Client: My target is a bacterial protein of the nuclear transport factor 2 family: MLRLQPFWEKRASARDQNTMATEAEKSSIAENFIAALRNRDWKLLHTLFTEDAVWSLPGSSLISGEAQGADAVVVRARLITSYNLTFTLKHILIGQYGVALSLNNTAERDGKILDEHLATVFSLRNGKIARIDTYLSDVDMANAFFV

My starting minibinder has 91 residues: SSSISELKRRLAEAAREAVEILEEEEESGSSGEAAELMRIIIAALMYLYDKLKKARAGGDESGESGIDLEEVEKIIDAAEAYLEELKRARQ

Predicted starting complex, target first:
Amino acid sequence: MLRLQPFWEKRASARDQNTMATEAEKSSIAENFIAALRNRDWKLLHTLFTEDAVWSLPGSSLISGEAQGADAVVVRARLITSYNLTFTLKHILIGQYGVALSLNNTAERDGKILDEHLATVFSLRNGKIARIDTYLSDVDMANAFFV
Amino acid sequence: SSSISELKRRLAEAAREAVEILEEEEESGSSGEAAELMRIIIAALMYLYDKLKKARAGGDESGESGIDLEEVEKIIDAAEAYLEELKRARQ
Repeated sequence: MLRLQPFWEKRASARDQNTMATEAEKSSIAENFIAALRNRDWKLLHTLFTEDAVWSLPGSSLISGEAQGADAVVVRARLITSYNLTFTLKHILIGQYGVALSLNNTAERDGKILDEHLATVFSLRNGKIARIDTYLSDVDMANAFFV
Repeated sequence: SSSISELKRRLAEAAREAVEILEEEEESGSSGEAAELMRIIIAALMYLYDKLKKARAGGDESGESGIDLEEVEKIIDAAEAYLEELKRARQ
């Protein structure tokens, strides 16, 4: 049985290409991202990204700057996890074109305490992460910790 | 003489190898000195990779936008040689 779609639904913009991802699919991507980091499941993590994915992270630390391409994004994730952080997920935030994580990351290393709150914003394309933009509560703390 | 594409490939491969070594060092419970050096090497390789990629995205035909490709190649040569030496020592 055919259903006619309203004409405005057929004229989806290029930005609306990501509206095919449901709320459940967005949540699943976010959950898989954090689970991959916690379990150090790099094969799973790599599957979440487009080939040309970019991760932008503020600051001047060893983990800061832009990581370009899925392989580089995974290398950054592996570098970050080498500091043995505890990742505490506060919220998964659903956007029209993406999904974001509200996180609290904690660690203790060489007498330094990391206790930062952050947003990790995923821009999706065709059901995969095309861009990560990370926002930190304390860039100076991150610069001092990730040495 | 290596192209920007080849240098980017070598940088990515070296960074991947370095992160594998970093993970082995942490699993073994070795001293933190080897892990600290490996983190610096990984960060440097990723920084160079980003610079080469941005120079190309900036529209410069050769990737000569303030980057000395001979110097980048020397850094890659040194990193590859060091990582290979570490791999031999771990056998």

Where does it sit?

Consultant: Its first two helices lie against a helical stretch of the target running through V75, R78, L79 and S82, with target W42, L62 and E66 nearby. All structures and binding effects here are computed rather than measured. Each design is compared with the incumbent, the best so far.

Client: Take binder mutations R16Q, L22F, E26Q and K54R. In helix 1, R16 has no steady partner, L22 rests on target S82 and E26 grazes it. In helix 2, K54 pairs with target E66. True or false: these weaken binding.

Consultant: True, predicted binding is far weaker, with no reliable pose. Phenylalanine may crowd target S82, but no mutation is isolated.

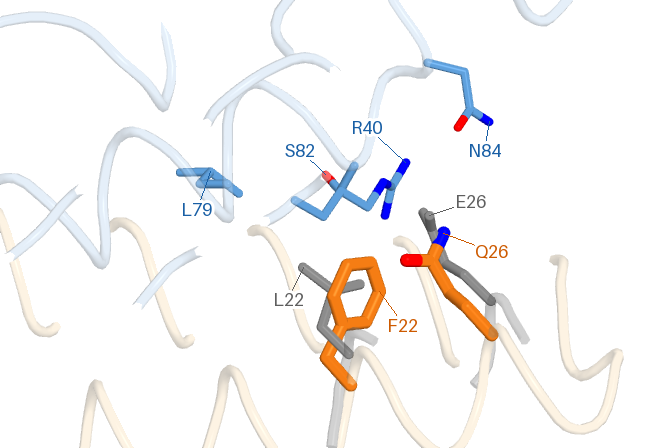
E26Q and L22F near target R40, L79, S82 and N84, with old side chains gray, new ones orange and target residues blue. Here and below, any dashes link polar atoms that lie close in one sampled model; some don't hold up in repeat predictions, and the text doesn't count them.

Client: Binder E23, in helix 1, hydrogen-bonds to target W42 and forms a salt bridge with target R78. True or false: with E23L, binding falls below the incumbent's.

Consultant: True, predicted binding falls far below, and no convincing pose emerges. Leucine can make neither polar interaction, which probably explains it.

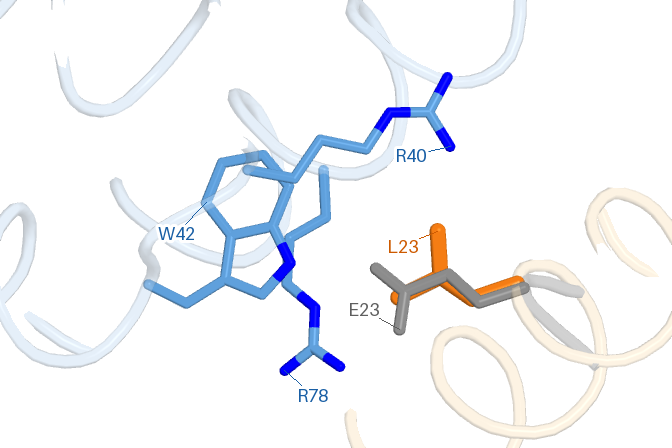
E23L, overlaid on the earlier pose, near target W42 and R78.

Client: Binder L22 touches target S82, and A43, in helix 2, touches target L62. What would you anticipate from L22R with A43G?

Consultant: A large predicted decline, with placement uncertain. Arginine may fit poorly, or glycine may cost packing and helix stability.

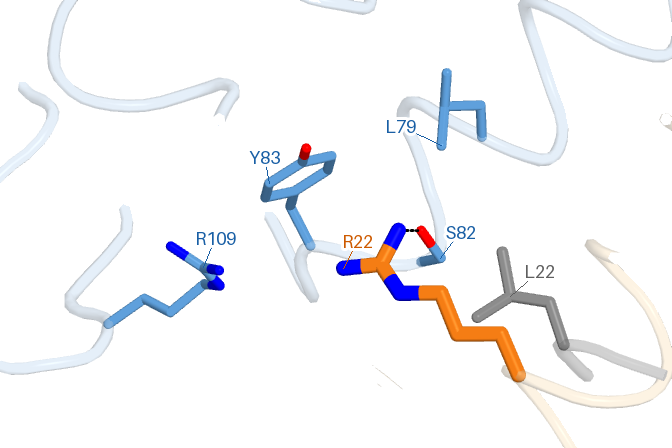
L22R near target L79, S82, Y83 and R109.

Client: Binder E26 only brushes target R40, S82 and N84. Does E26Q alone disrupt association?

Consultant: No, predicted association improves, making this the incumbent. Q26 packs against target S82 and hydrogen-bonds to its backbone, plausibly because an amide can donate a hydrogen bond where a carboxylate cannot. The first design's other mutations evidently mask this benefit.

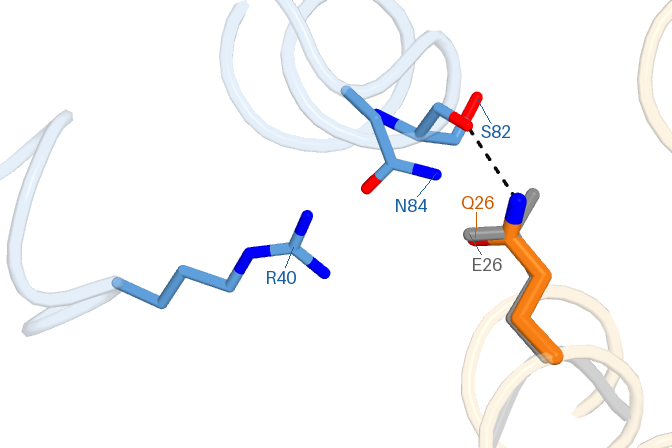
E26Q near target R40, S82 and N84.

Client: Binder R39, in helix 2, lies against target L79 and Y83 and hydrogen-bonds to target S82's side chain and backbone, though near positive target R109. True or false: R39F weakens binding.

Consultant: True, modelled binding is much weaker, without a dependable pose. Those hydrogen bonds, impossible for phenylalanine, probably outweigh any repulsion.

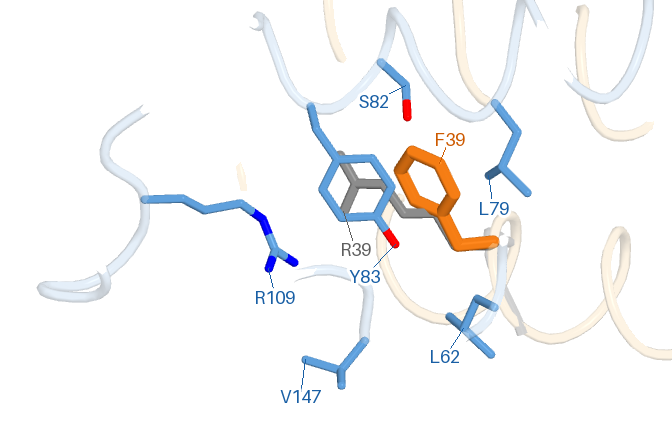
R39F, overlaid on the earlier pose, near target L79, S82 and Y83.

Client: In helix 2, E36 sits near negative target D110, and M46 covers target V75 and R76. True or false: with E36R and M46L, it no longer binds as well.

Consultant: False; it is predicted to bind better, and both carry forward. L46 adds target A72 to those contacts, while R36 has no steady partner. Binder A15, I40 and Y49 gain contacts with target V75, L62 and A72, respectively. Reduced repulsion, snugger packing or both could contribute.

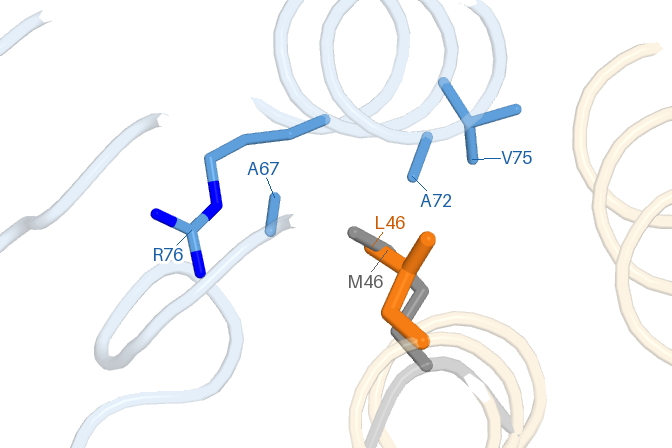
M46L near target A72, V75 and R76.

Client: Binder D50, in helix 2, touches target E66, also negative. What would you expect from D50N?

Consultant: Essentially no predicted change, so the incumbent stays. N50 still touches target E66, while binder A15 loses target V75. That repulsion seems to cost little.

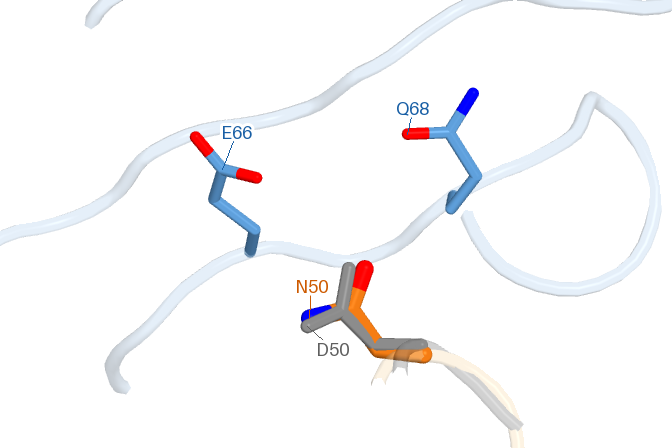
D50N near target E66 and Q68.

Client: Binder K54 leans on target E66. Does K54S disrupt association?

Consultant: No, computed association is about the same, and the incumbent stands. S54 has no lasting contact, and binder Y49 loses target A72. The lysine appears dispensable.

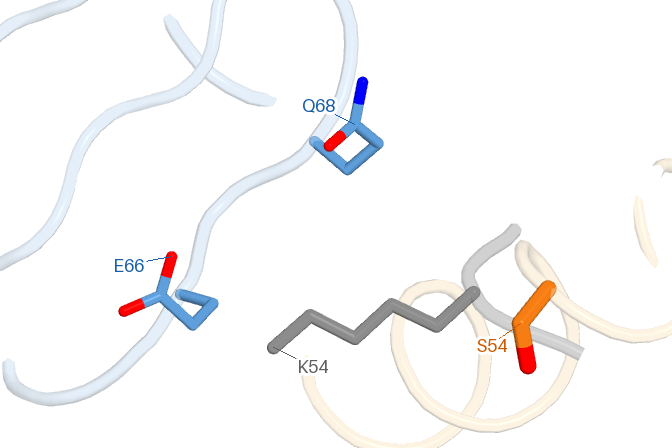
K54S near target E66 and Q68.

Client: In helix 1, V19 contacts target R78 and E20 skims it. Binder R39 holds target S82, and D50 meets target E66. True or false: V19E, E20W, R39Q and D50T weaken binding.

Consultant: True, predicted binding drops sharply, leaving no trustworthy pose. Losing R39's network is a plausible cause, though four mutations obscure the blame.

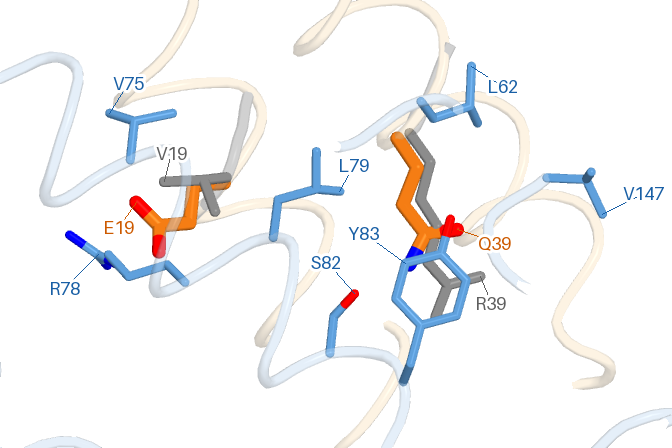
R39Q and V19E, overlaid on the earlier pose, near target R78, L79 and S82.

Client: Binder E20 skims target R78, E23 pairs with it, L46 covers target V75, and D50 meets target E66. True or false: with E20K, E23D, L46Y and D50E, binding falls short of the incumbent's.

Consultant: True, far short in the prediction, with the pose unresolved. Aspartate may be too short, or tyrosine too bulky.

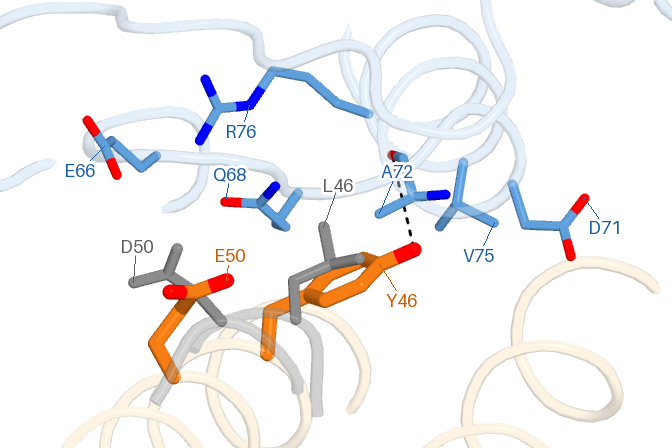
L46Y and D50E near target E66, A72, V75 and R76.

Client: Binder E23 holds target W42 and R78, while R39 holds target S82. What would you anticipate from E23R with R39L?

Consultant: A steep predicted decline. The binder sits differently, with R23 forming a salt bridge to target D71 and L39 against target R78 and L79. These contacts apparently cannot replace the original polar anchors.

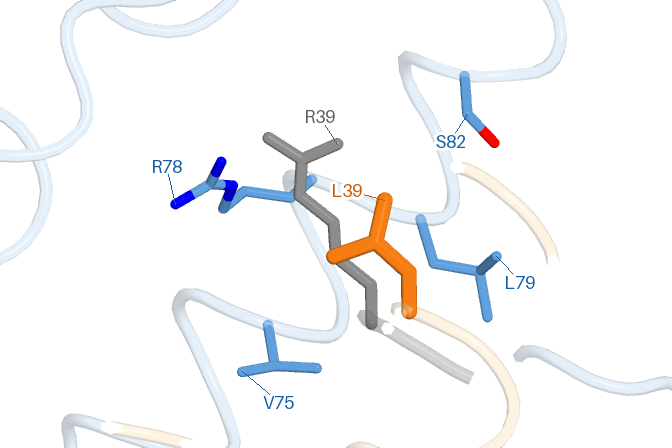
R39L near target R78 and L79, with the old binder overlaid on the new pose.

Client: Binder V19 touches target R78, and Q26 hydrogen-bonds to target S82. Do V19Y and Q26L disrupt association?

Consultant: Yes, predicted association suffers badly. Y19 contacts target V75, R78 and L79 and adds backbone hydrogen bonds, while L26 touches target S82 without its hydrogen bond. The contacts alone don't explain so large a loss.

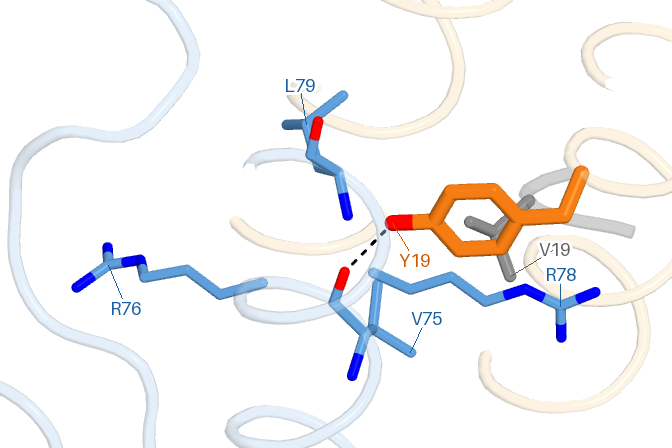
V19Y near target V75, R78 and L79.

Client: In helix 2, Y49 touches target A72 and D50 touches target E66. Binder R36 lacks a steady partner, as does I75 in helix 3. True or false: R36D, Y49H, D50N and I75K weaken binding.

Consultant: False, predicted binding strengthens, and all four carry forward. D36 forms a salt bridge with target R109, despite nearby target D110. H49 meets target Q68, N50 keeps target E66, and K75 makes no steady contact. The bridge may help, but only D50N has a separate comparison, where it is neutral.

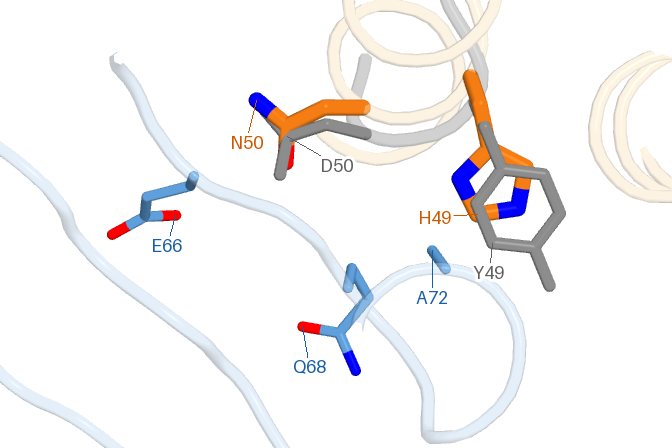
D50N and Y49H near target E66, Q68 and A72.

Client: Binder A15, in helix 1, touches target V75, and L46 covers target A72, V75 and R76. True or false: with A15S and L46I, it no longer binds as well.

Consultant: True, it is predicted to bind less well. S15 keeps its contact, while I46 trades target A72 for A67. A hydroxyl beside valine, or isoleucine's different branching, may fit less comfortably.

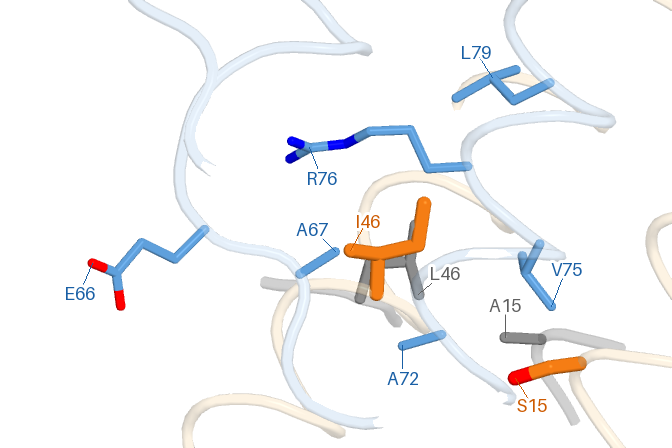
L46I and A15S near target A67, A72 and V75.

Client: Binder R16 now forms a salt bridge with target D71, and I42, in helix 2, touches target L79. What would you expect from R16I with I42V?

Consultant: Essentially no computed change, so neither is kept. Both still touch their partners, suggesting the lost salt bridge is not essential.

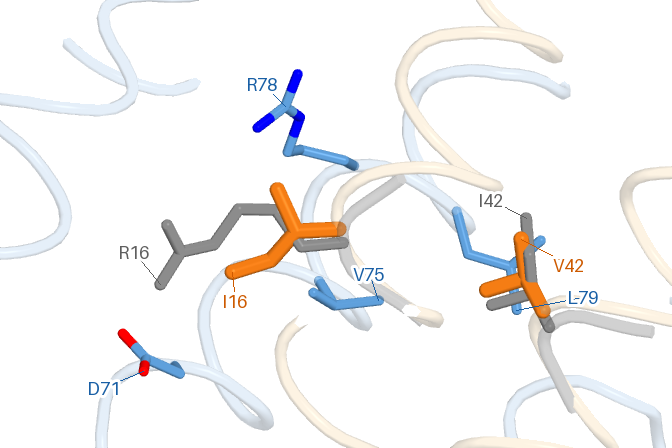
R16I and I42V near target D71 and L79.

Client: Binder E23, Q26, A43 and helix 2's K53 meet target R78, S82, L62 and Q68, respectively. Do E23D, Q26K, A43L and K53E disrupt association?

Consultant: Yes, severely in the prediction, and no credible pose remains. Disturbed polar anchors or crowding at target L62 could be responsible.

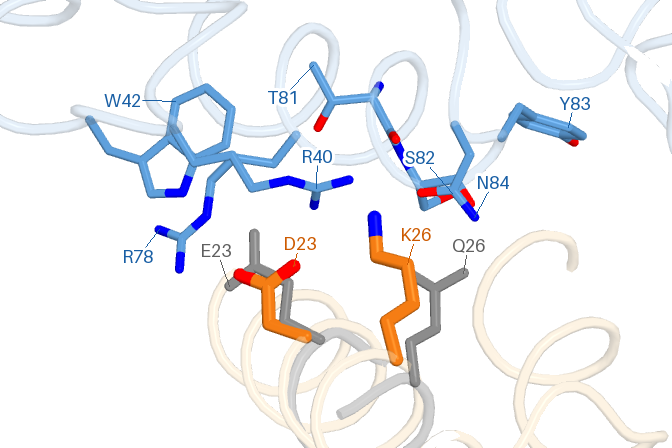
Q26K and E23D, overlaid on the earlier pose, near target W42, R78 and S82.

Client: Binder A15, E23, R39 and K53 meet target V75, R78, S82 and Q68, respectively. True or false: A15R, E23I, R39M and K53R weaken binding.

Consultant: True, expected binding is far weaker, with no settled placement. Both E23 and R39 become hydrophobic, a likely cause given E23L and R39F.

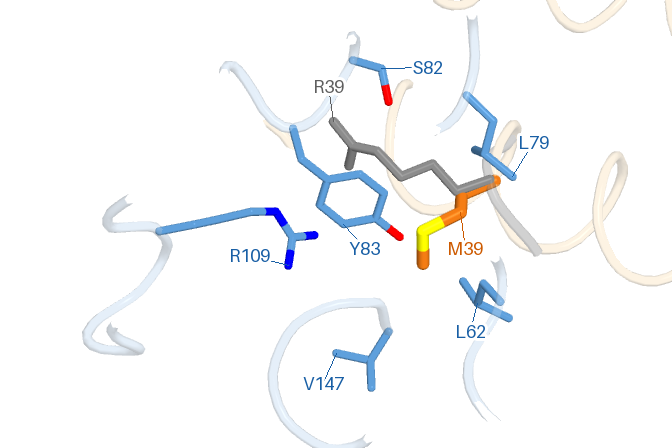
R39M, overlaid on the earlier pose, near target L79, S82 and Y83.

Client: Which design is best overall?

Consultant: The incumbent carrying E26Q, E36D, M46L, Y49H, D50N and I75K, predicted to bind far better than the start and with a confident interface: SSSISELKRRLAEAAREAVEILEEEQESGSSGEAADLMRIIIAALLYLHNKLKKARAGGDESGESGIDLEEVEKKIDAAEAYLEELKRARQ

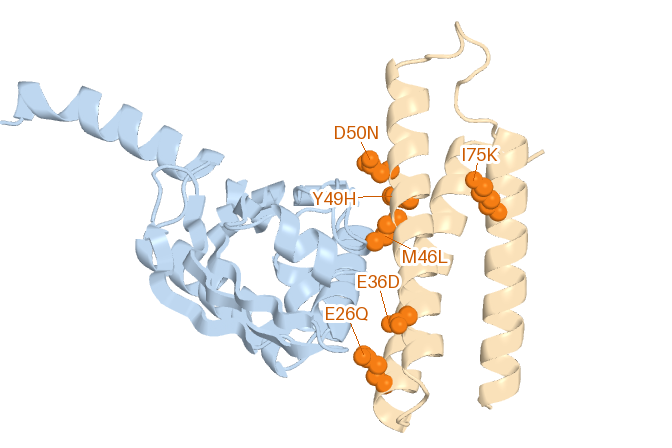
The final complex, with the target pale blue, the binder pale orange and side chains differing from the start as orange spheres.

Client: What does this target want from a binder?

Consultant: The predictions favor glutamate at binder position 23 for target W42 and R78, arginine at 39 for target L79, S82 and Y83, and glutamine at 26 for target S82's backbone. Less certainly, since the evidence comes from combined mutations, they favor leucine at binder positions 22 and 46, valine at 19, alanine at 15 and 43, and aspartate at 36 facing target R109. Binder positions 16, 42, 50 and 54 appear more tolerant. The predictions argue against replacing E23 or R39 with hydrophobic residues and, tentatively, against adding bulk where the binder already packs against the target.